The target was a DUF5348 domain-containing protein from Sphingobacteriaceae.

Target sequence: MGLPLRITFDDKDYVYQIVNSKLVGPNTTELELLLNGEKVEIVKDARMVWTLKDGGIVLDPNLVQALGRSVSLRLRM

Starting nanobody, numbered sequentially along the chain: QLQLVESGGGLVQAGGSMRLSCAASRNIETRDVGWHRQAPGKQRELVAKIEGGMIYYADSVKGRFTISRDNTKNTVYLQMNSLKVEDTAVYYCAARNSDIDLSYWGQGTQVTVSS

All structures here were computed rather than measured, so every effect on binding is a prediction too.

## Candidate 1: Y104G

Y104G left the binder's predicted hold on the target far looser than that of the starting design, the first baseline. In CDR3, Y104 had hydrogen-bonded to target E38 and rested against I57. Glycine had no side chain to do either job, and the variant could not be placed reliably on the target.

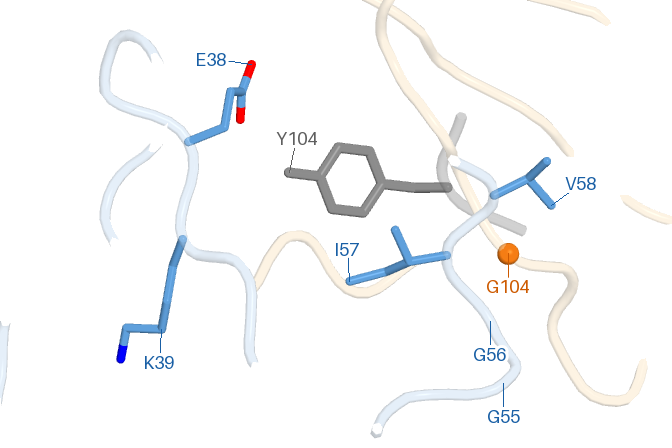
Y104G laid onto the baseline pose, with the old side chain in gray, the new residue in orange and target E38, K39, G55, G56, I57 and V58 in blue. The close-ups each come from a single predicted structure, whose polar contacts are dashed; the text follows the consensus of the predictions, so the two can differ.

## Candidate 2: D101F

Carrying D101F, the binder was predicted to bind far worse than the baseline. The CDR3 aspartate had only grazed target V58 and L59, yet with phenylalanine no dependable binding position emerged. Such light contacts did not explain the loss, though aspartate may have helped shape the loop.

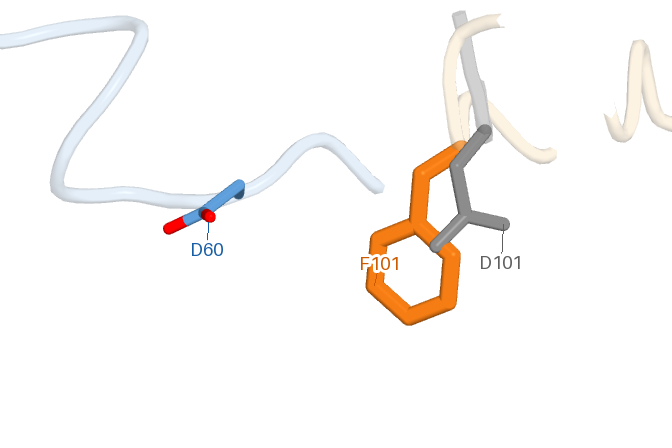
D101F overlaid on the baseline pose, near target D60.

## Candidate 3: R31F and D99S

When the binder took on R31F and D99S, its modeled engagement with the target was impaired. In CDR1, R31 had formed a salt bridge with target E38, which phenylalanine hardly touched. Serine at CDR3 position 99 kept the backbone hydrogen bond to target K12. The lost charge pair was a plausible cause, but this candidate could not separate the two substitutions.

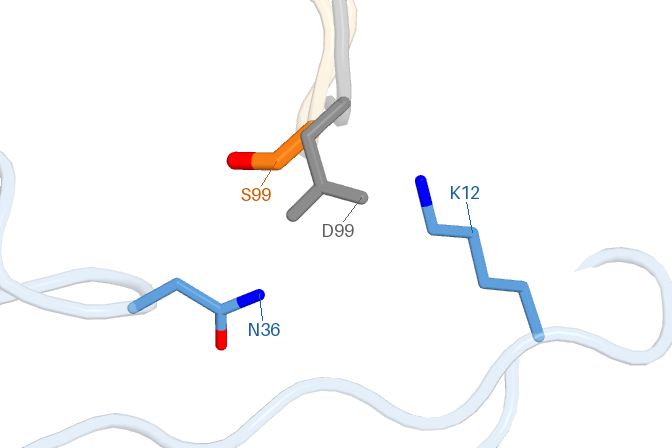
D99S with target K12 and N36.

## Candidate 4: Y104R

Compared with the baseline, Y104R produced tighter predicted binding. Arginine lay against target I57 as tyrosine had, but replaced the hydrogen bond to E38 with a salt bridge and added a hydrogen bond to the backbone of target K39. Binder L102 also settled against E38. A long, positively charged side chain seemed to be one way of serving both hydrophobic and acidic neighbors. Y104R joined the baseline.

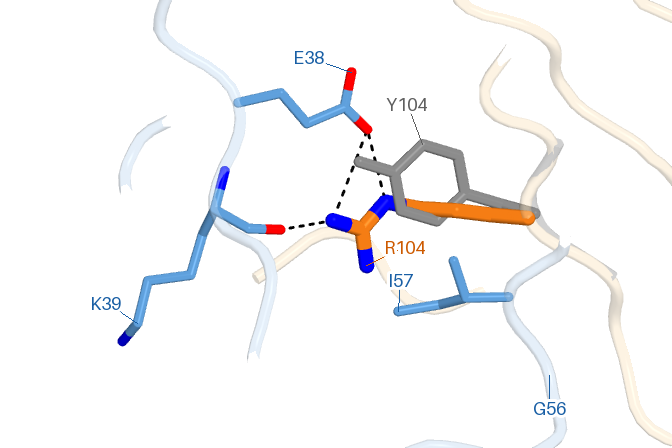
Y104R with target E38, K39, G56 and I57.

## Candidate 5: Y56D

In CDR2, Y56D strengthened predicted binding to the target. Neither tyrosine nor aspartate at this binder position made any lasting contact with the target, so the contacts offered no explanation. The substitution was carried forward alongside Y104R.

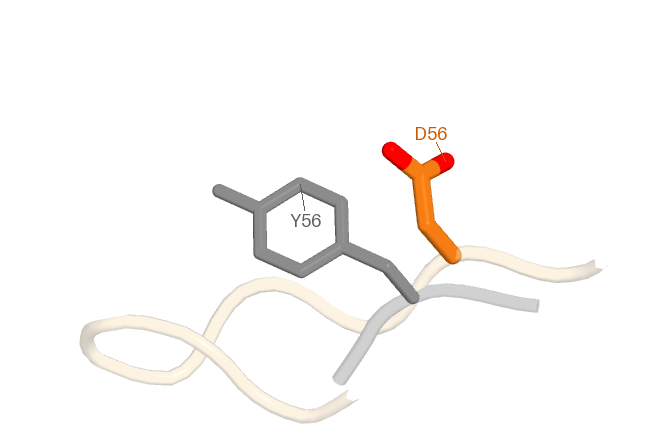
Y56D, with no target residue close enough to be drawn.

## Candidate 6: D99R

For D99R, the predicted verdict was a large loss. In the updated baseline, D99 made a hydrogen bond to target N36 as well as its backbone bond to K12. Arginine kept only the backbone bond. It also brought a positive charge near the target lysine, which may have added to the cost. The baseline kept its aspartate.

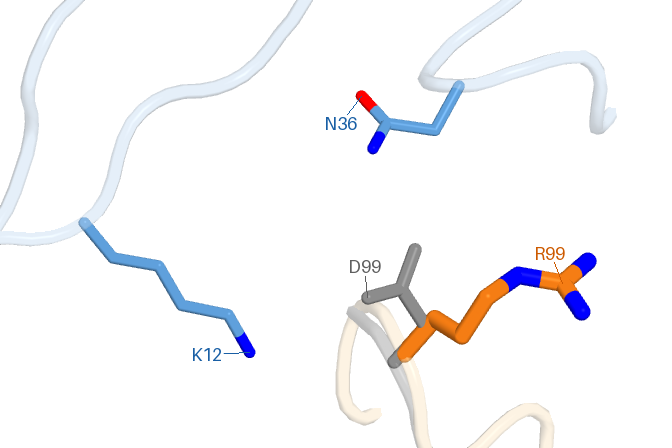
D99R beside target K12 and N36.

## Candidate 7: N97S

N97S left the binder's modeled grip much looser than the baseline's. N97 in CDR3 had hydrogen-bonded to target E38, whereas serine made no persistent contact with the target. Serine can also donate a hydrogen bond, but its shorter side chain probably could not reach the glutamate.

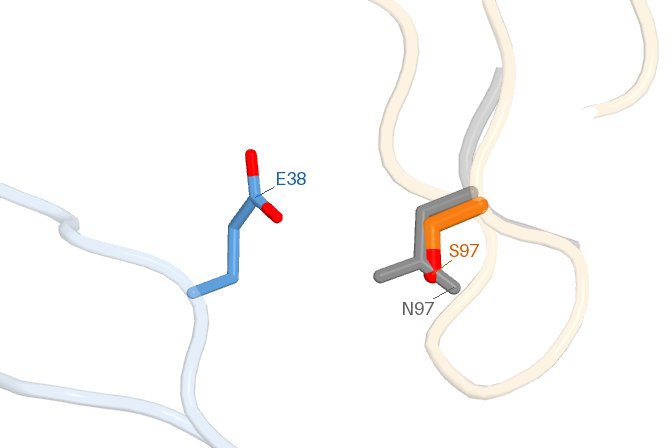
N97S near target E38.

## Candidate 8: M54R and R104H

Carrying M54R and R104H, the binder was predicted to bind better than the baseline. Binder position 54, in CDR2, had no stable target contact before or after. Histidine at 104 stayed against target I57 but gave up arginine's salt bridges, which in this baseline reached target E38 and D54, and its hydrogen bond to the K39 backbone. Binder D99 also lost its bond to target N36.

These lost contacts did not explain the improvement, and neither substitution could be credited alone. Both were kept, so the baseline now carried R54, D56 and H104.

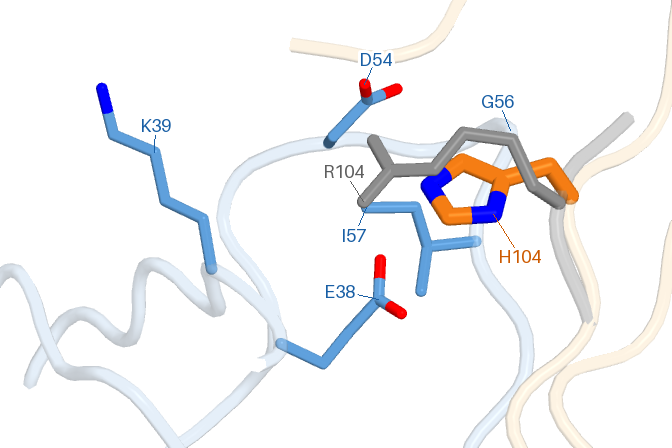
R104H with target E38, K39, D54, G56 and I57.

## Candidate 9: R31H and L102F

Once the binder took on R31H and L102F, its predicted engagement was severely impaired. R31 had paired with target E38, while L102 had nestled against E38, I57 and L59. The variant gave no trustworthy arrangement on the target. Histidine, shorter and mostly neutral, may have broken the salt bridge, and phenylalanine may have crowded the leucine's site, but their shares of the loss were unknown.

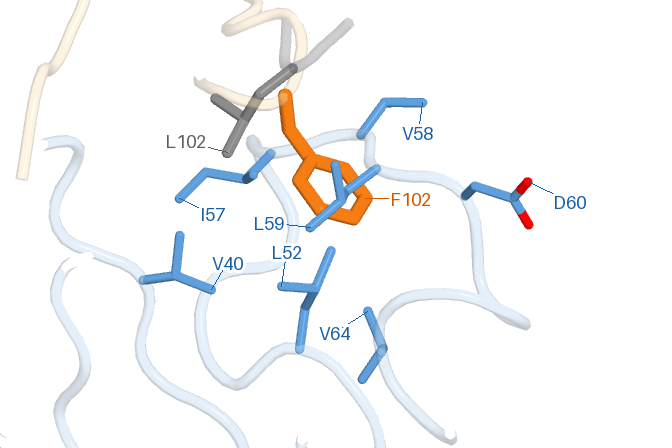
L102F overlaid on the baseline pose, among target V40, L52, I57, V58, L59, D60 and V64.

## Candidate 10: D99Q and H104L

Against the baseline, D99Q with H104L produced far looser computed binding. Glutamine at 99 lost the backbone hydrogen bond to target K12 and found no regular partner. Leucine at 104 merely brushed target G56 and I57, where histidine had packed against I57. CDR3 thus lost contact at two points, and either could have mattered.

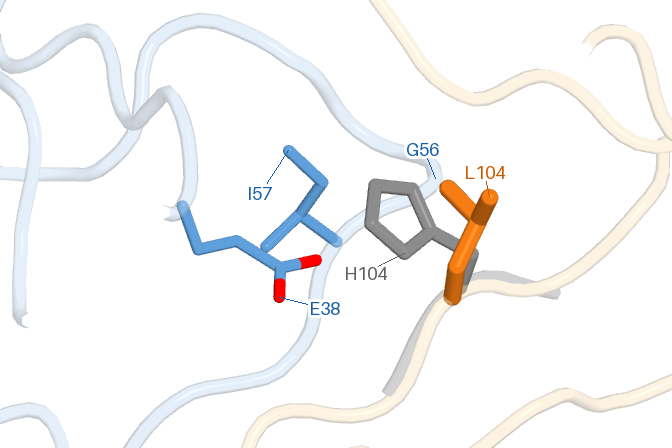
H104L with target E38, G56 and I57.

## Candidate 11: S103V

In CDR3, S103V left predicted binding about as it was. Valine preserved serine's backbone-to-backbone hydrogen bond with target V58, an interaction that does not use the side chain. Elsewhere, binder D99 gained a salt bridge with target K12 and a hydrogen bond to N36, but these brought no clear benefit. The baseline kept S103.

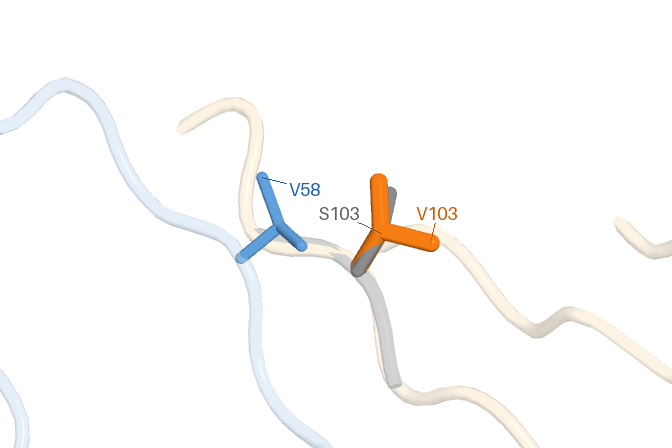
S103V beside target V58.

## Candidate 12: R31F

For R31F alone, the predicted verdict was a loss. Phenylalanine leaned on target E38 in place of arginine's salt bridge. Nearby, binder N97 packed against E38 and H104 hydrogen-bonded to it, while L102 lost its contact there. Binder Q1 also gained a hydrogen bond to target D54. The new contacts apparently could not replace the charge pair, which fit the earlier result for R31F with D99S.

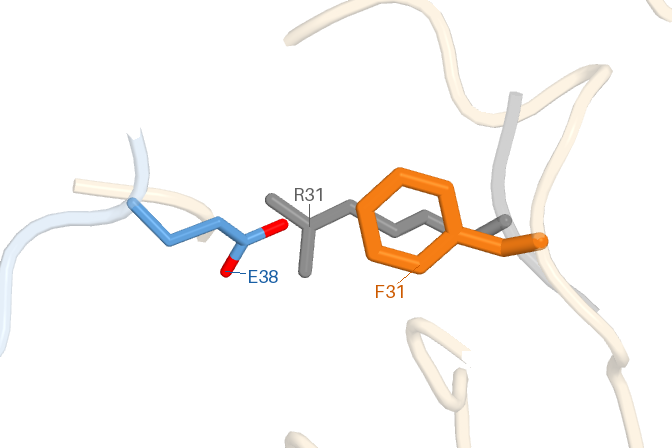
R31F next to target E38.

## Candidate 13: D99E and I100K

D99E and I100K together left the expected hold on the target far looser. D99 had supplied the backbone bond to target K12, and I100 had sat among target Y14, L35, N36 and E38. No reliable complex emerged for the variant. Putting a charged lysine into that partly hydrophobic site could have been costly, although the longer acid at 99 may also have contributed.

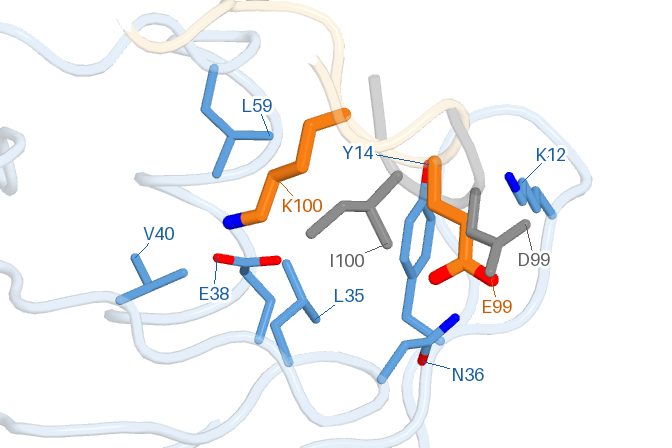
I100K and D99E overlaid on the baseline pose, with target K12, Y14, L35, N36, E38, V40 and L59.

## Candidate 14: N97Y

Carrying N97Y, the binder was modeled to bind much worse than the baseline. Asparagine had hydrogen-bonded to target E38, and with tyrosine the binder's placement became uncertain. Tyrosine holds its hydroxyl at the far end of a bulky ring, probably too far out to recreate that bond.

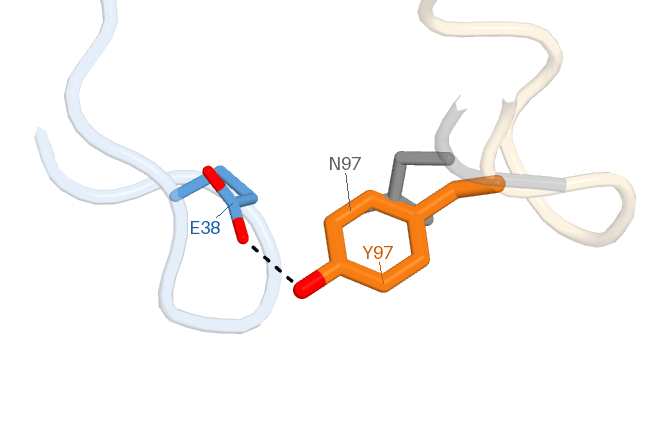
N97Y with target E38.

## Candidate 15: D101P

When the binder took on D101P, its predicted engagement fell sharply. Proline packed against target Y14, L59 and L63, whereas aspartate had only skimmed V58 and L59, so the contacts alone did not account for the result. Proline restricts the backbone and lacks an amide hydrogen. As with D101F, replacing the aspartate may have disturbed the loop's preferred shape.

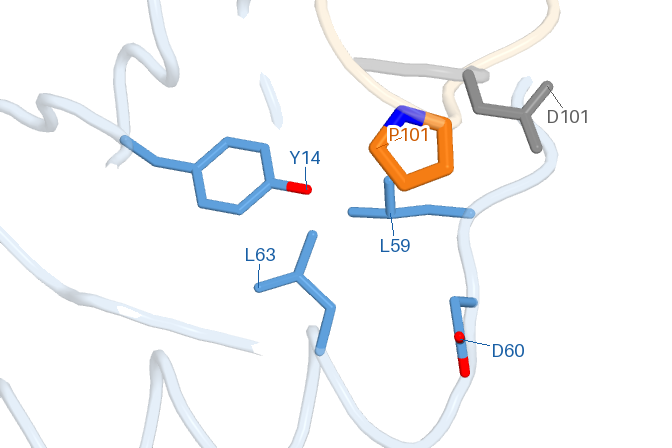
D101P among target Y14, L59, D60 and L63.

## Candidate 16: N97H

Relative to the baseline, N97H produced far weaker predicted binding. Histidine rested against target E38 but did not reproduce asparagine's hydrogen bond. With serine, tyrosine and histidine all faring poorly, this position seemed to need a donor of just the right reach and orientation.

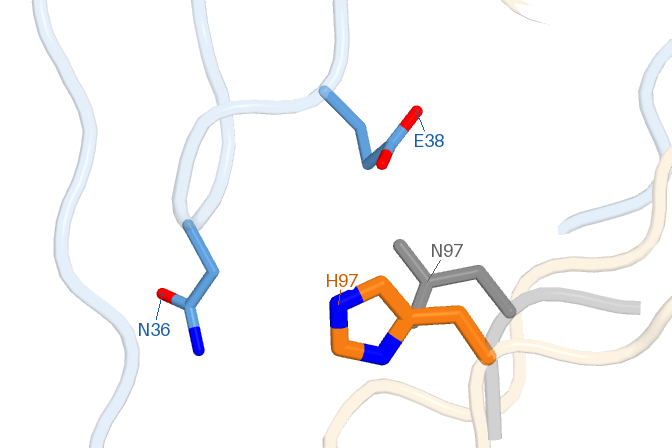
N97H near target N36 and E38.

## Candidate 17: S103N

Near the end of CDR3, S103N greatly weakened predicted binding. Serine's backbone had paired with that of target V58, but the asparagine variant had no convincing position on the target. Valine had been tolerated, so losing the hydroxyl was an unlikely cause. One possibility was that asparagine was less suited to the extended backbone shape that such pairing favors.

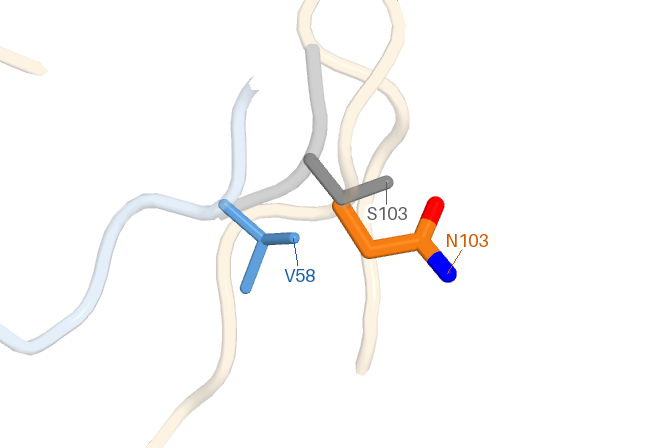
S103N overlaid on the baseline pose, beside target V58.

## Candidate 18: N97H and H104L

For N97H with H104L, the computed verdict was a large loss. N97 had bonded to target E38 and H104 had lain against I57, and the variant could not be positioned with any certainty. N97H had already been very damaging alone, so this pair said little about leucine at 104, which was never tried by itself.

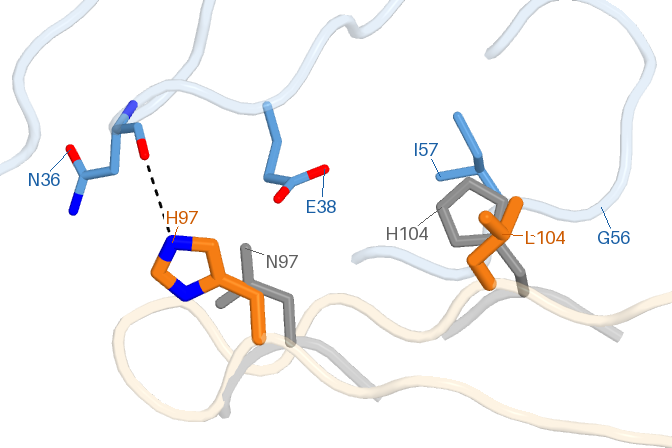
H104L and N97H with target N36, E38, G56 and I57.

## Candidate 19: I100Y

I100Y left the binder's predicted hold much looser than the baseline's. Isoleucine had fitted against target Y14, L35, N36 and E38, while tyrosine yielded no dependable complex. Like the lysine tried earlier, tyrosine is longer and has a polar tip, which suggested that the site preferred a compact hydrophobic side chain.

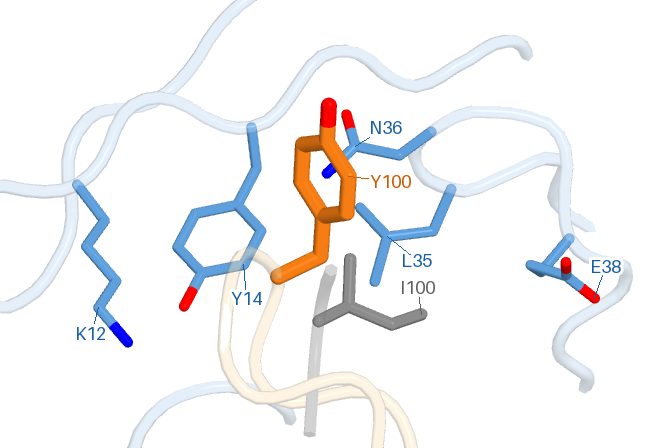
I100Y overlaid on the baseline pose, with target K12, Y14, L35, N36 and E38.

## The resulting design

The best design overall was candidate 8, which differed from the start by M54R, Y56D and Y104H and was predicted to bind far better. Its interface was modeled with confidence, although only one of the three changed residues, H104, consistently touched the target.

Final sequence: QLQLVESGGGLVQAGGSMRLSCAASRNIETRDVGWHRQAPGKQRELVAKIEGGRIDYADSVKGRFTISRDNTKNTVYLQMNSLKVEDTAVYYCAARNSDIDLSHWGQGTQVTVSS

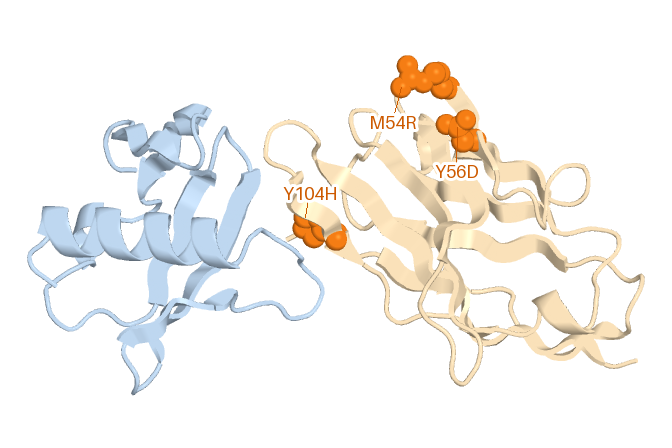
The whole final complex, with the target in pale blue, the binder in pale orange and the side chains changed by M54R, Y56D and Y104H as orange spheres.

## What this target wanted

The predictions favored a binder that laid CDR3 along the target's loop from G56 to L59 and reached the neighboring strands. Backbone hydrogen bonds joined binder S103 to target V58, framework W105 to target G56, and D99 to target K12. Hydrophobic packing came from binder I100 against target Y14 and L35, L102 against target I57 and L59, and W105 against target V58.

Target E38 was the polar center, best served by a positively charged arginine at binder position 31 and a hydrogen-bonding asparagine at 97. Position 104 appeared to need a side chain that could rest on target I57: arginine improved on tyrosine, and histidine did better still when accompanied by M54R. The models also preferred aspartate at 99 and 101, serine or valine at 103, and, for reasons the contacts did not reveal, aspartate at binder position 56.

The predictions argued against removing the side chain at 104, replacing N97 or D101, giving up the charge at 31, and placing arginine at 99, asparagine at 103 or a long, polar-tipped residue at 100.